Client: The target is a bacterial recombinase domain-containing protein, possibly just one domain of it.

Target sequence: MKLPYGYVLAGEEIIVHEGKADVVRSIFEYYLVGASLGKIVDMLFAKSIPSPTGNPKWTRAAVDKLLTNKKYIPIVGMKVYLDTQFEKGHRCNVDYDKAGHPRKSTRYQSSSIEME

Starting nanobody, numbered sequentially: QVQLVESGGGLVQPGGSLRLSCAASGSGIKILLIGWYRQAPGEQRESVASMDYRGSTWYADSVKGRFTISRDNAKNTVALQMNSLKPEDTAVYYCHAFIVSARRLNEYWGQGTQVTVSS

Backbone model:
């Protein structure tokens, strides 16, 4: 059994490792302010934060998997999680609903993009 | 082994109130997040309210100011007080939680309880 990054065993109990939870929160925050997956990987490497498997550098796939994992809702909160799914849909030309499920959006992509 | 049991749904007139309750059962459980989703006919399921392990609450914009989530830690229960109900609040409401038990962190859903707001 493998725990998601940010959760650790303390004896017989799973607990939130707050240091790693802060890393998780930062990954979501970077994404929501517009950073690419590659940029997030570079920022984690610059901060000497190893991947969940111990590699010096995260993969883009590992960051992407983290951003979609519902098990992070307790750490980042429902608003951040839902906003992230919505942003991922915008980057992939797919809208996500308030529960994080995909929906159709292609007809109005250019007109629905944020005005300054 | 872990189960979520909802209660408190029903039929109410617009402007009325209902209180939903959800009890989490099982030995040695720790609730990291608990709350409510709802699904109206022909619509996708949406999150309504949640409370995390630090006591922080979140509400969907459509229910802010009208709904209040609270918990009783002694009984592992959470309640959703729903005031000023509107016809658009009509839905099946599901209790939802992330629970740690037996070295596992899993997502759990209740069976759902119907809330109908109708003249």
């Amino acid at each position: 059994m493998k725990l998601p990054y940010g959760y650790v065993l303390a004896g017989e109990e799973i607990i939130v490792h707050e240091g790693k939870a802060d890393v998780v929160r930062s990954i979501f925050e970077y994404y929501l302010v517009g950073a690419s997956l590659g940029k997030i990987v570079d920022m984690l490497f610059a901060k000497s934060i190893p991947s969940p498997t111990g590699n010096p550098k995260w993969t883009r796939a590992a960051v992407d998997k983290l951003l979609t994992n519902k098990k992070y809702i307790p750490i980042v909160g429902m608003k951040v999680y839902l906003d992230t799914q919505f942003e991922k849909g915008h980057r992939c030309n797919v809208d996500y609903d308030k529960a994080g499920h995909p929906r159709k959006s292609t007809r109005y992509q250019s007109s629905s993009i944020e005005m300054e | 082994q872990v189960q979520l049991v909802e209660s408190g749904g029903g039929l109410v007139q617009p402007g009325g109130s209902l209180r939903l309750s959800c009890a989490a059962s099982g030995s040695g459980i720790k609730i990291l997040l608990i709350g409510w989703y709802r699904q109206a006919p022909g619509e996708q399921r949406e999150s309504v309210a949640s409370m995390d392990y630090r006591g922080s609450t979140w509400y969907a914009d459509s229910v802010k100011g009208r709904f209040t989530i609270s918990r009783d830690n002694a009984k592992n229960t959470v309640a959703l007080q729903m005031n000023s109900l509107k016809p658009e609040d009509t839905a099946v409401y599901y209790c939802h939680a992330f629970i740690v038990s037996a070295r596992r962190l899993n997502e759990y859903w209740g069976q759902g309880t119907q809330v109908t707001v109708s003249s």

Consultant: Every structure and binding effect discussed here is computed rather than measured.

Client: In the binder's CDR3, Val100 rests against target Ile14. Would Val100Met make the complex more or less stable?

Consultant: Less stable, by prediction. Methionine still meets Ile14, and binder Arg45 gains contacts elsewhere, but this spot may prefer a compact, branched side chain.

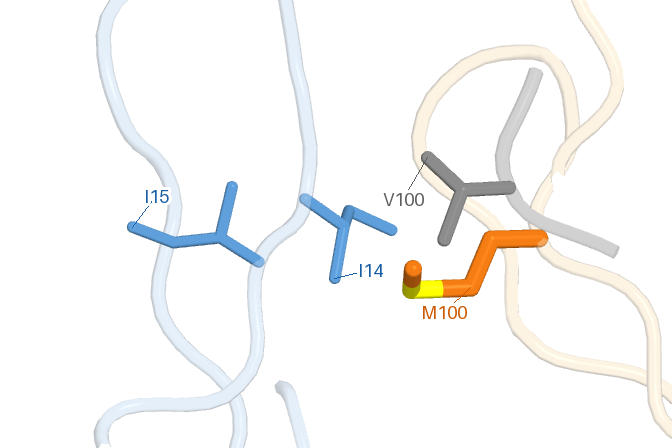
Val100Met near target Ile14 and Ile15, with the old side chain gray, the new one orange and target residues blue. Here and below, any dashes link polar atoms that lie close in one sampled model; the description keeps to bonds found in a majority of the models.

Client: CDR2's Tyr53 touches target Val16 and hydrogen-bonds to Glu18. Does Tyr53Arg weaken or strengthen the grip?

Consultant: The predicted grip is essentially unchanged. Arginine forms a salt bridge with Glu18, perhaps offsetting the lost Val16 packing. Tyrosine stays.

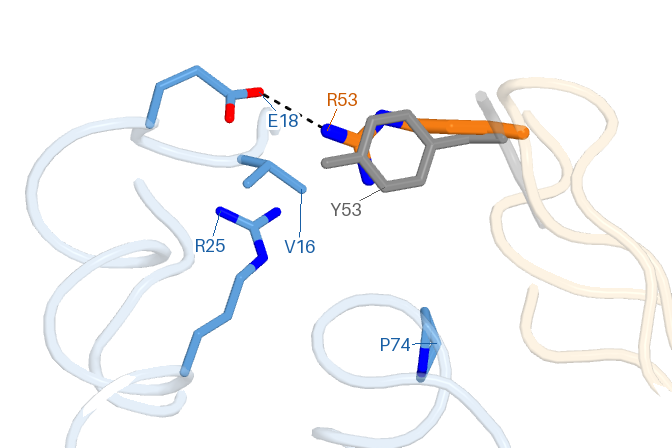
Tyr53Arg near target Val16, Glu18, Arg25 and Pro74.

Client: CDR3's Asn106 only grazes target Lys71. How does Asn106Asp compare with the baseline in affinity?

Consultant: It is predicted to do better and becomes the baseline. Aspartate forms a salt bridge with Lys71, probably adding attraction without adding bulk.

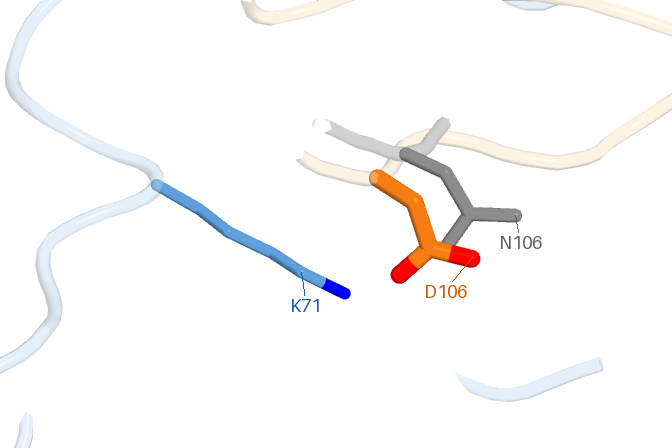
Asn106Asp beside target Lys71.

Client: Binder Tyr53 now hydrogen-bonds to target Glu18 and Arg25 while touching Val16. CDR3's Arg103 lies against target Met1 and Leu9 and pairs with Glu12. What does Tyr53Trp + Arg103Lys do to stability?

Consultant: Computed stability falls. Lysine keeps the Glu12 salt bridge, while tryptophan contacts target Val16 and Pro74 without tyrosine's hydrogen bonds. Their loss may matter, though neither substitution is isolated.

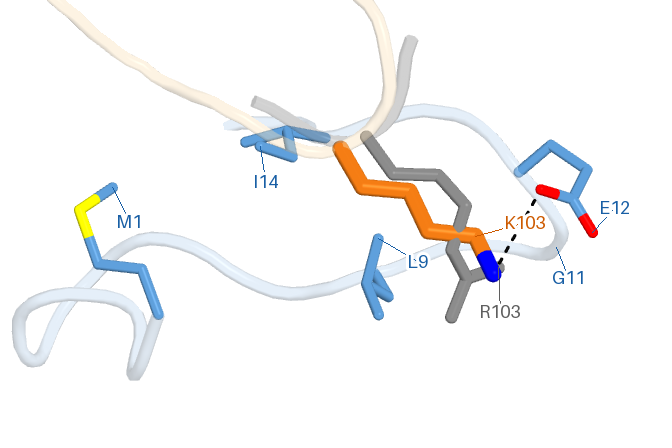
Arg103Lys near target Met1, Leu9 and Glu12.

Client: At those same positions, does Tyr53Val + Arg103Tyr loosen or tighten the hold?

Consultant: The modelled hold is far looser. Valine makes no lasting contact, and the new tyrosine lies against target Met1, Leu9 and Glu12 without a salt bridge. Either loss could contribute.

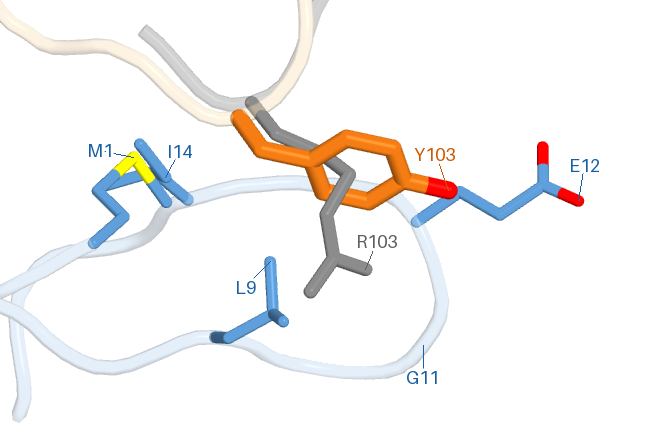
Arg103Tyr near target Met1, Leu9 and Glu12.

Client: CDR2's Asp52 just brushes target Pro74. How does Asp52Asn measure up?

Consultant: Its predicted affinity beats the baseline, so it is carried forward. Asparagine packs against Pro74 and hydrogen-bonds to its backbone. The likely reason is that an amide can donate a hydrogen bond to a carbonyl, which charged aspartate cannot.

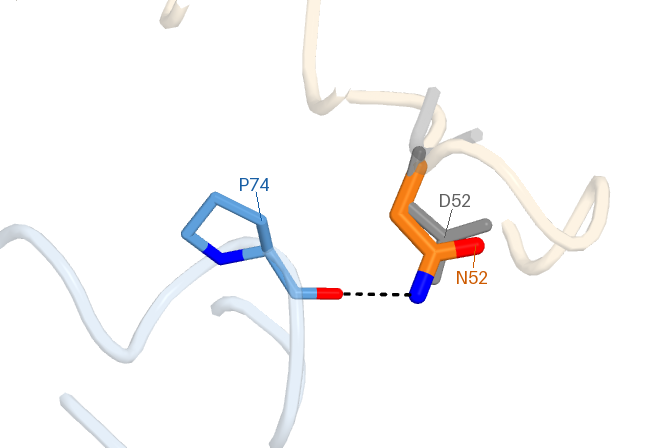
Asp52Asn beside target Pro74.

Client: CDR2's Ser50 makes glancing contact with target Met78. Would the complex be more or less stable with Ser50Ile?

Consultant: Far less stable, in the prediction. Isoleucine packs against Met78, but the binder's framework Ser47 loses its own contact there. The added bulk may crowd an already fitted surface.

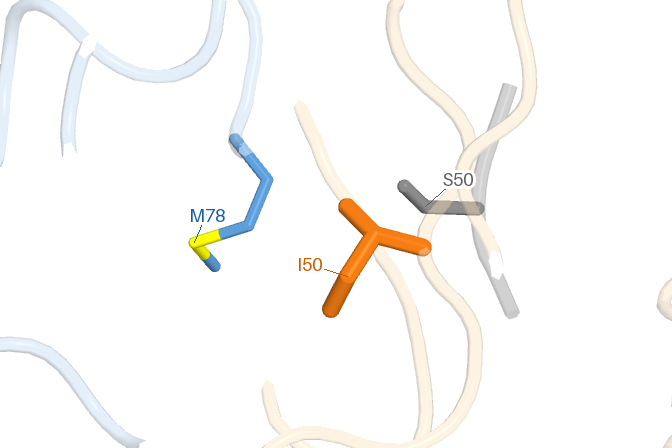
Ser50Ile beside target Met78.

Client: CDR3's Ile99 has no persistent contact with the target. Does Ile99Val alter the grip?

Consultant: The computed grip hardly moves. Valine makes no steady contact either, which probably explains the tolerance. Isoleucine stays.

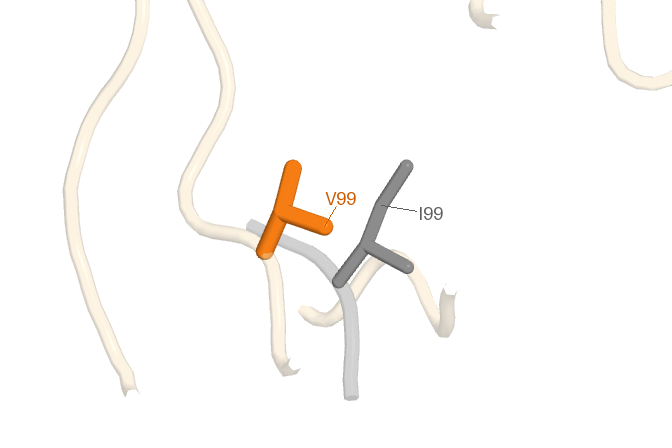
Ile99Val, with no target residue close enough to draw.

Client: CDR1's Leu32 sits against target Tyr7, Val16 and Pro74. Where does Leu32Gln stand against the baseline?

Consultant: Far below it in predicted affinity. Glutamine retains only Pro74, and binder Phe98 loses target Ile73. This patch seems to need leucine's hydrophobic shape.

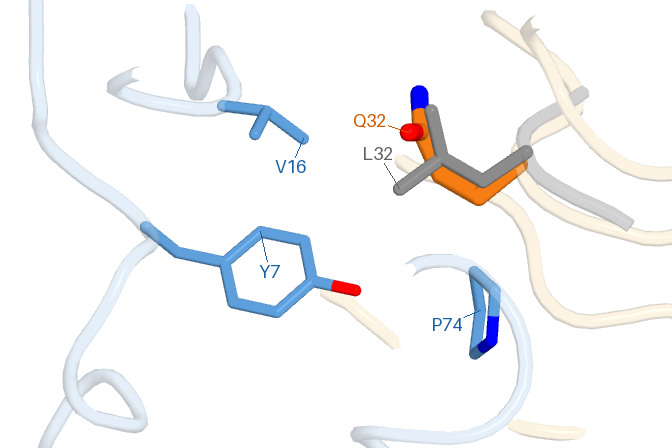
Leu32Gln near target Tyr7, Val16 and Pro74.

Client: Next door, binder Leu33 contacts target Ile73 and Pro74. Would Leu33Val raise or lower stability?

Consultant: It is expected to lower it. Valine touches both residues, but binder Leu32 loses target Val16 and binder Phe98 loses Ile73. A shorter side chain may support the surrounding packing less well.

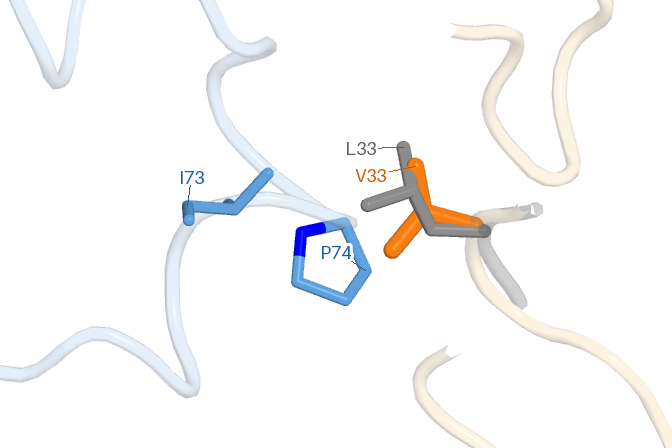
Leu33Val near target Ile73 and Pro74.

Client: Does Leu33Asp, on that same patch, weaken or strengthen the grip?

Consultant: It weakens the predicted grip. Aspartate keeps target Pro74 but loses Ile73, and a charge is probably costly against these nonpolar side chains.

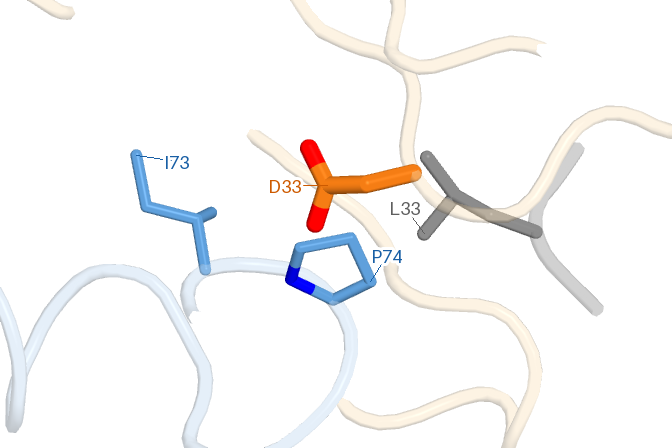
Leu33Asp near target Ile73 and Pro74.

Client: Binder Leu32 still touches target Tyr7, Val16 and Pro74, while binder Arg103 meets target Leu9 and pairs with Glu12. How does Leu32Ile + Arg103Trp compare?

Consultant: Its computed affinity falls far short. Isoleucine keeps only Pro74, and tryptophan covers target Met1, Leu9 and Glu12 without a salt bridge. The echo of Leu32Gln suggests that leucine's shape matters, but this mutant cannot separate the substitutions.

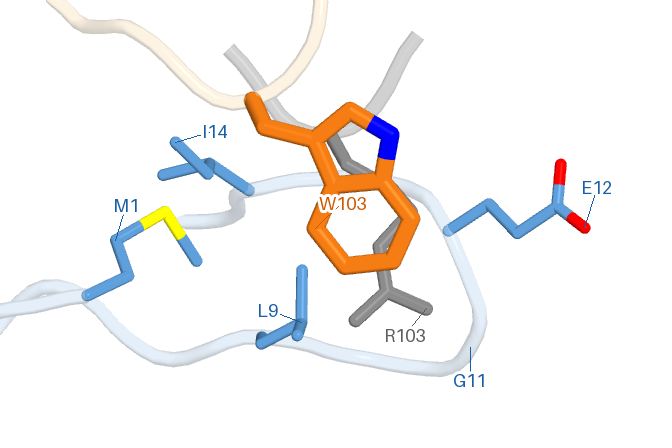
Arg103Trp near target Met1, Leu9 and Glu12.

Client: CDR3's Arg104 skims target Ile14. Would Arg104Glu change the stability of the complex?

Consultant: It is predicted to be about equally stable. Glutamate also just skims Ile14, so charge seems to matter little here. Arginine stays.

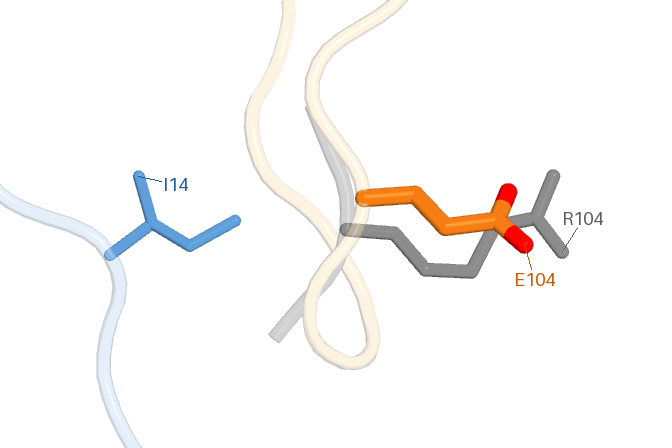
Arg104Glu near target Ile14.

Client: Back at binder Leu33, against target Ile73 and Pro74, does Leu33Tyr tighten or loosen the hold?

Consultant: It loosens the modelled hold. Tyrosine keeps both contacts and hydrogen-bonds to the backbone of target Met78, but binder Asn52 loses its bond to Pro74 and binder Ser47 loses Met78. The ring may disturb its neighbors.

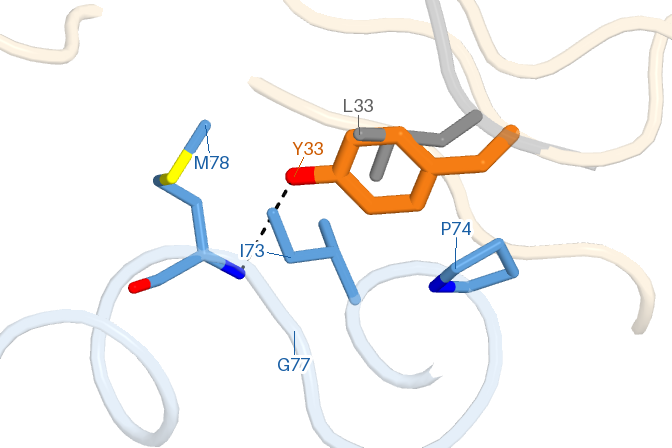
Leu33Tyr near target Ile73, Pro74 and Met78.

Client: CDR3's Ala102 makes no steady contact with the target. How does Ala102Arg compare in affinity?

Consultant: The prediction closely matches the baseline. Arginine only brushes target Glu12 without forming a salt bridge, so it probably adds little. Alanine stays.

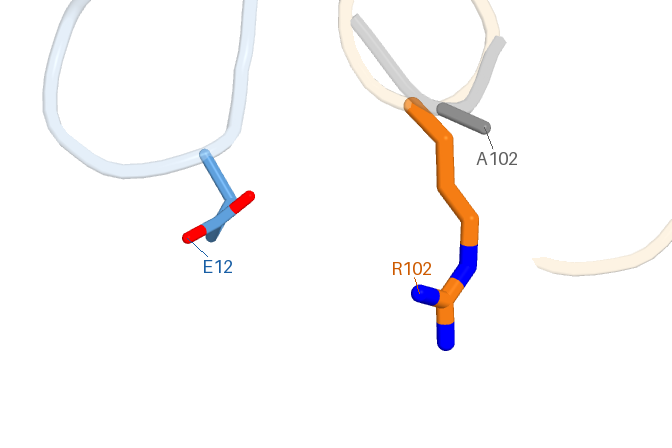
Ala102Arg near target Glu12.

Client: In CDR2, Ser56 has no lasting target contact, and Trp58 lies across target Met78, Lys79 and Leu82. Would Ser56Arg + Trp58Tyr make the complex more or less stable?

Consultant: More stable, by prediction, and this mutant becomes the baseline. Arginine hydrogen-bonds to the backbone of target Val76, and tyrosine keeps tryptophan's partners. The binder shifts position, and its framework Tyr37 meets Met78. The new bond or the smaller ring could help, but neither is tested alone.

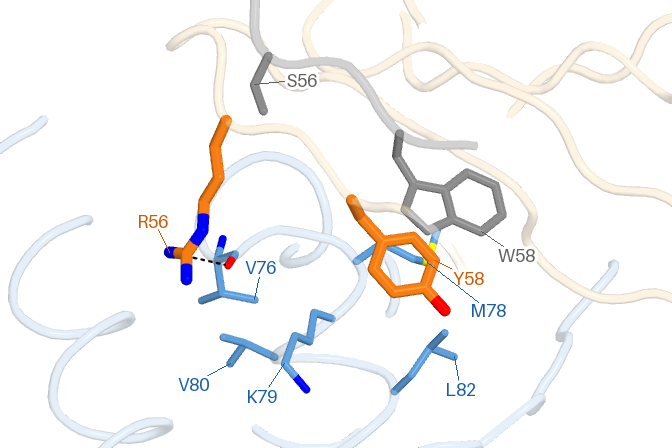
Ser56Arg + Trp58Tyr near target Val76, Met78, Lys79 and Leu82.

Client: Binder Arg103 contacts target Leu9 and forms a salt bridge with Glu12. Does Arg103Gly weaken or strengthen the grip?

Consultant: Neither, as the predicted grip is essentially unchanged. Glycine merely grazes target Glu12 and Ile14, so the salt bridge appears dispensable. That points toward positions 53 and 32 in the earlier paired losses, although an aromatic at 103 could carry its own cost. Arginine stays.

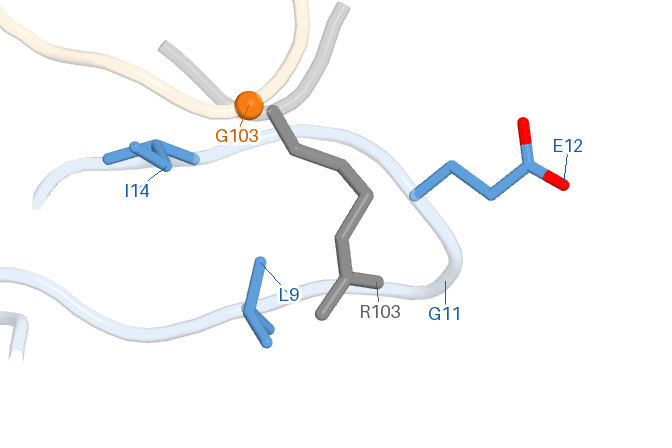
Arg103Gly near target Leu9, Glu12 and Ile14.

Client: Which design is best overall?

Consultant: The one carrying Asp52Asn + Ser56Arg + Trp58Tyr + Asn106Asp. It is predicted to bind far better than the starting nanobody, with a confidently modelled interface.

Its sequence: QVQLVESGGGLVQPGGSLRLSCAASGSGIKILLIGWYRQAPGEQRESVASMNYRGRTYYADSVKGRFTISRDNAKNTVALQMNSLKPEDTAVYYCHAFIVSARRLDEYWGQGTQVTVSS

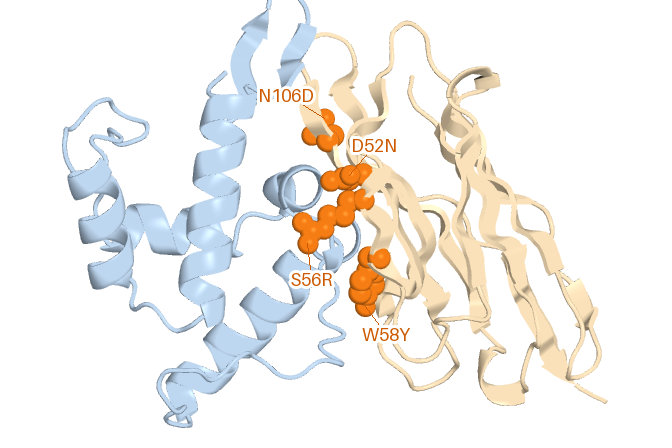
The whole final complex, with the target pale blue, the binder pale orange and side chains that differ from the start as orange spheres.

Client: What does this target want from a binder?

Consultant: The predictions favor closely fitted hydrophobic packing around target Tyr7, Ile73 and Pro74, with leucines at binder positions 32 and 33. Binder Phe98 and Leu105 also pack here, though neither is varied. Valine at binder position 100 suits target Ile14, while the target's Met78 region accommodates a small residue at binder position 50 and an aromatic at 58.

Around that core, they favor well-placed polar groups on the binder: Asn52 for the backbone of target Pro74, tyrosine or arginine at 53 for target Glu18, and Arg56, together with Tyr58, reaching the backbone of target Val76. Aspartate at binder position 106 is also favored, although its salt bridge to target Lys71 is not evident in the final model, where binder Glu107 pairs with target Lys70.

Binder positions 99, 102, 103 and 104 tolerate the single substitutions tried, without gain. The predictions argue against bulk at 50, methionine at 100, a polar residue at 32, and a shorter, charged or aromatic residue at 33, even when the substitution brings a new contact.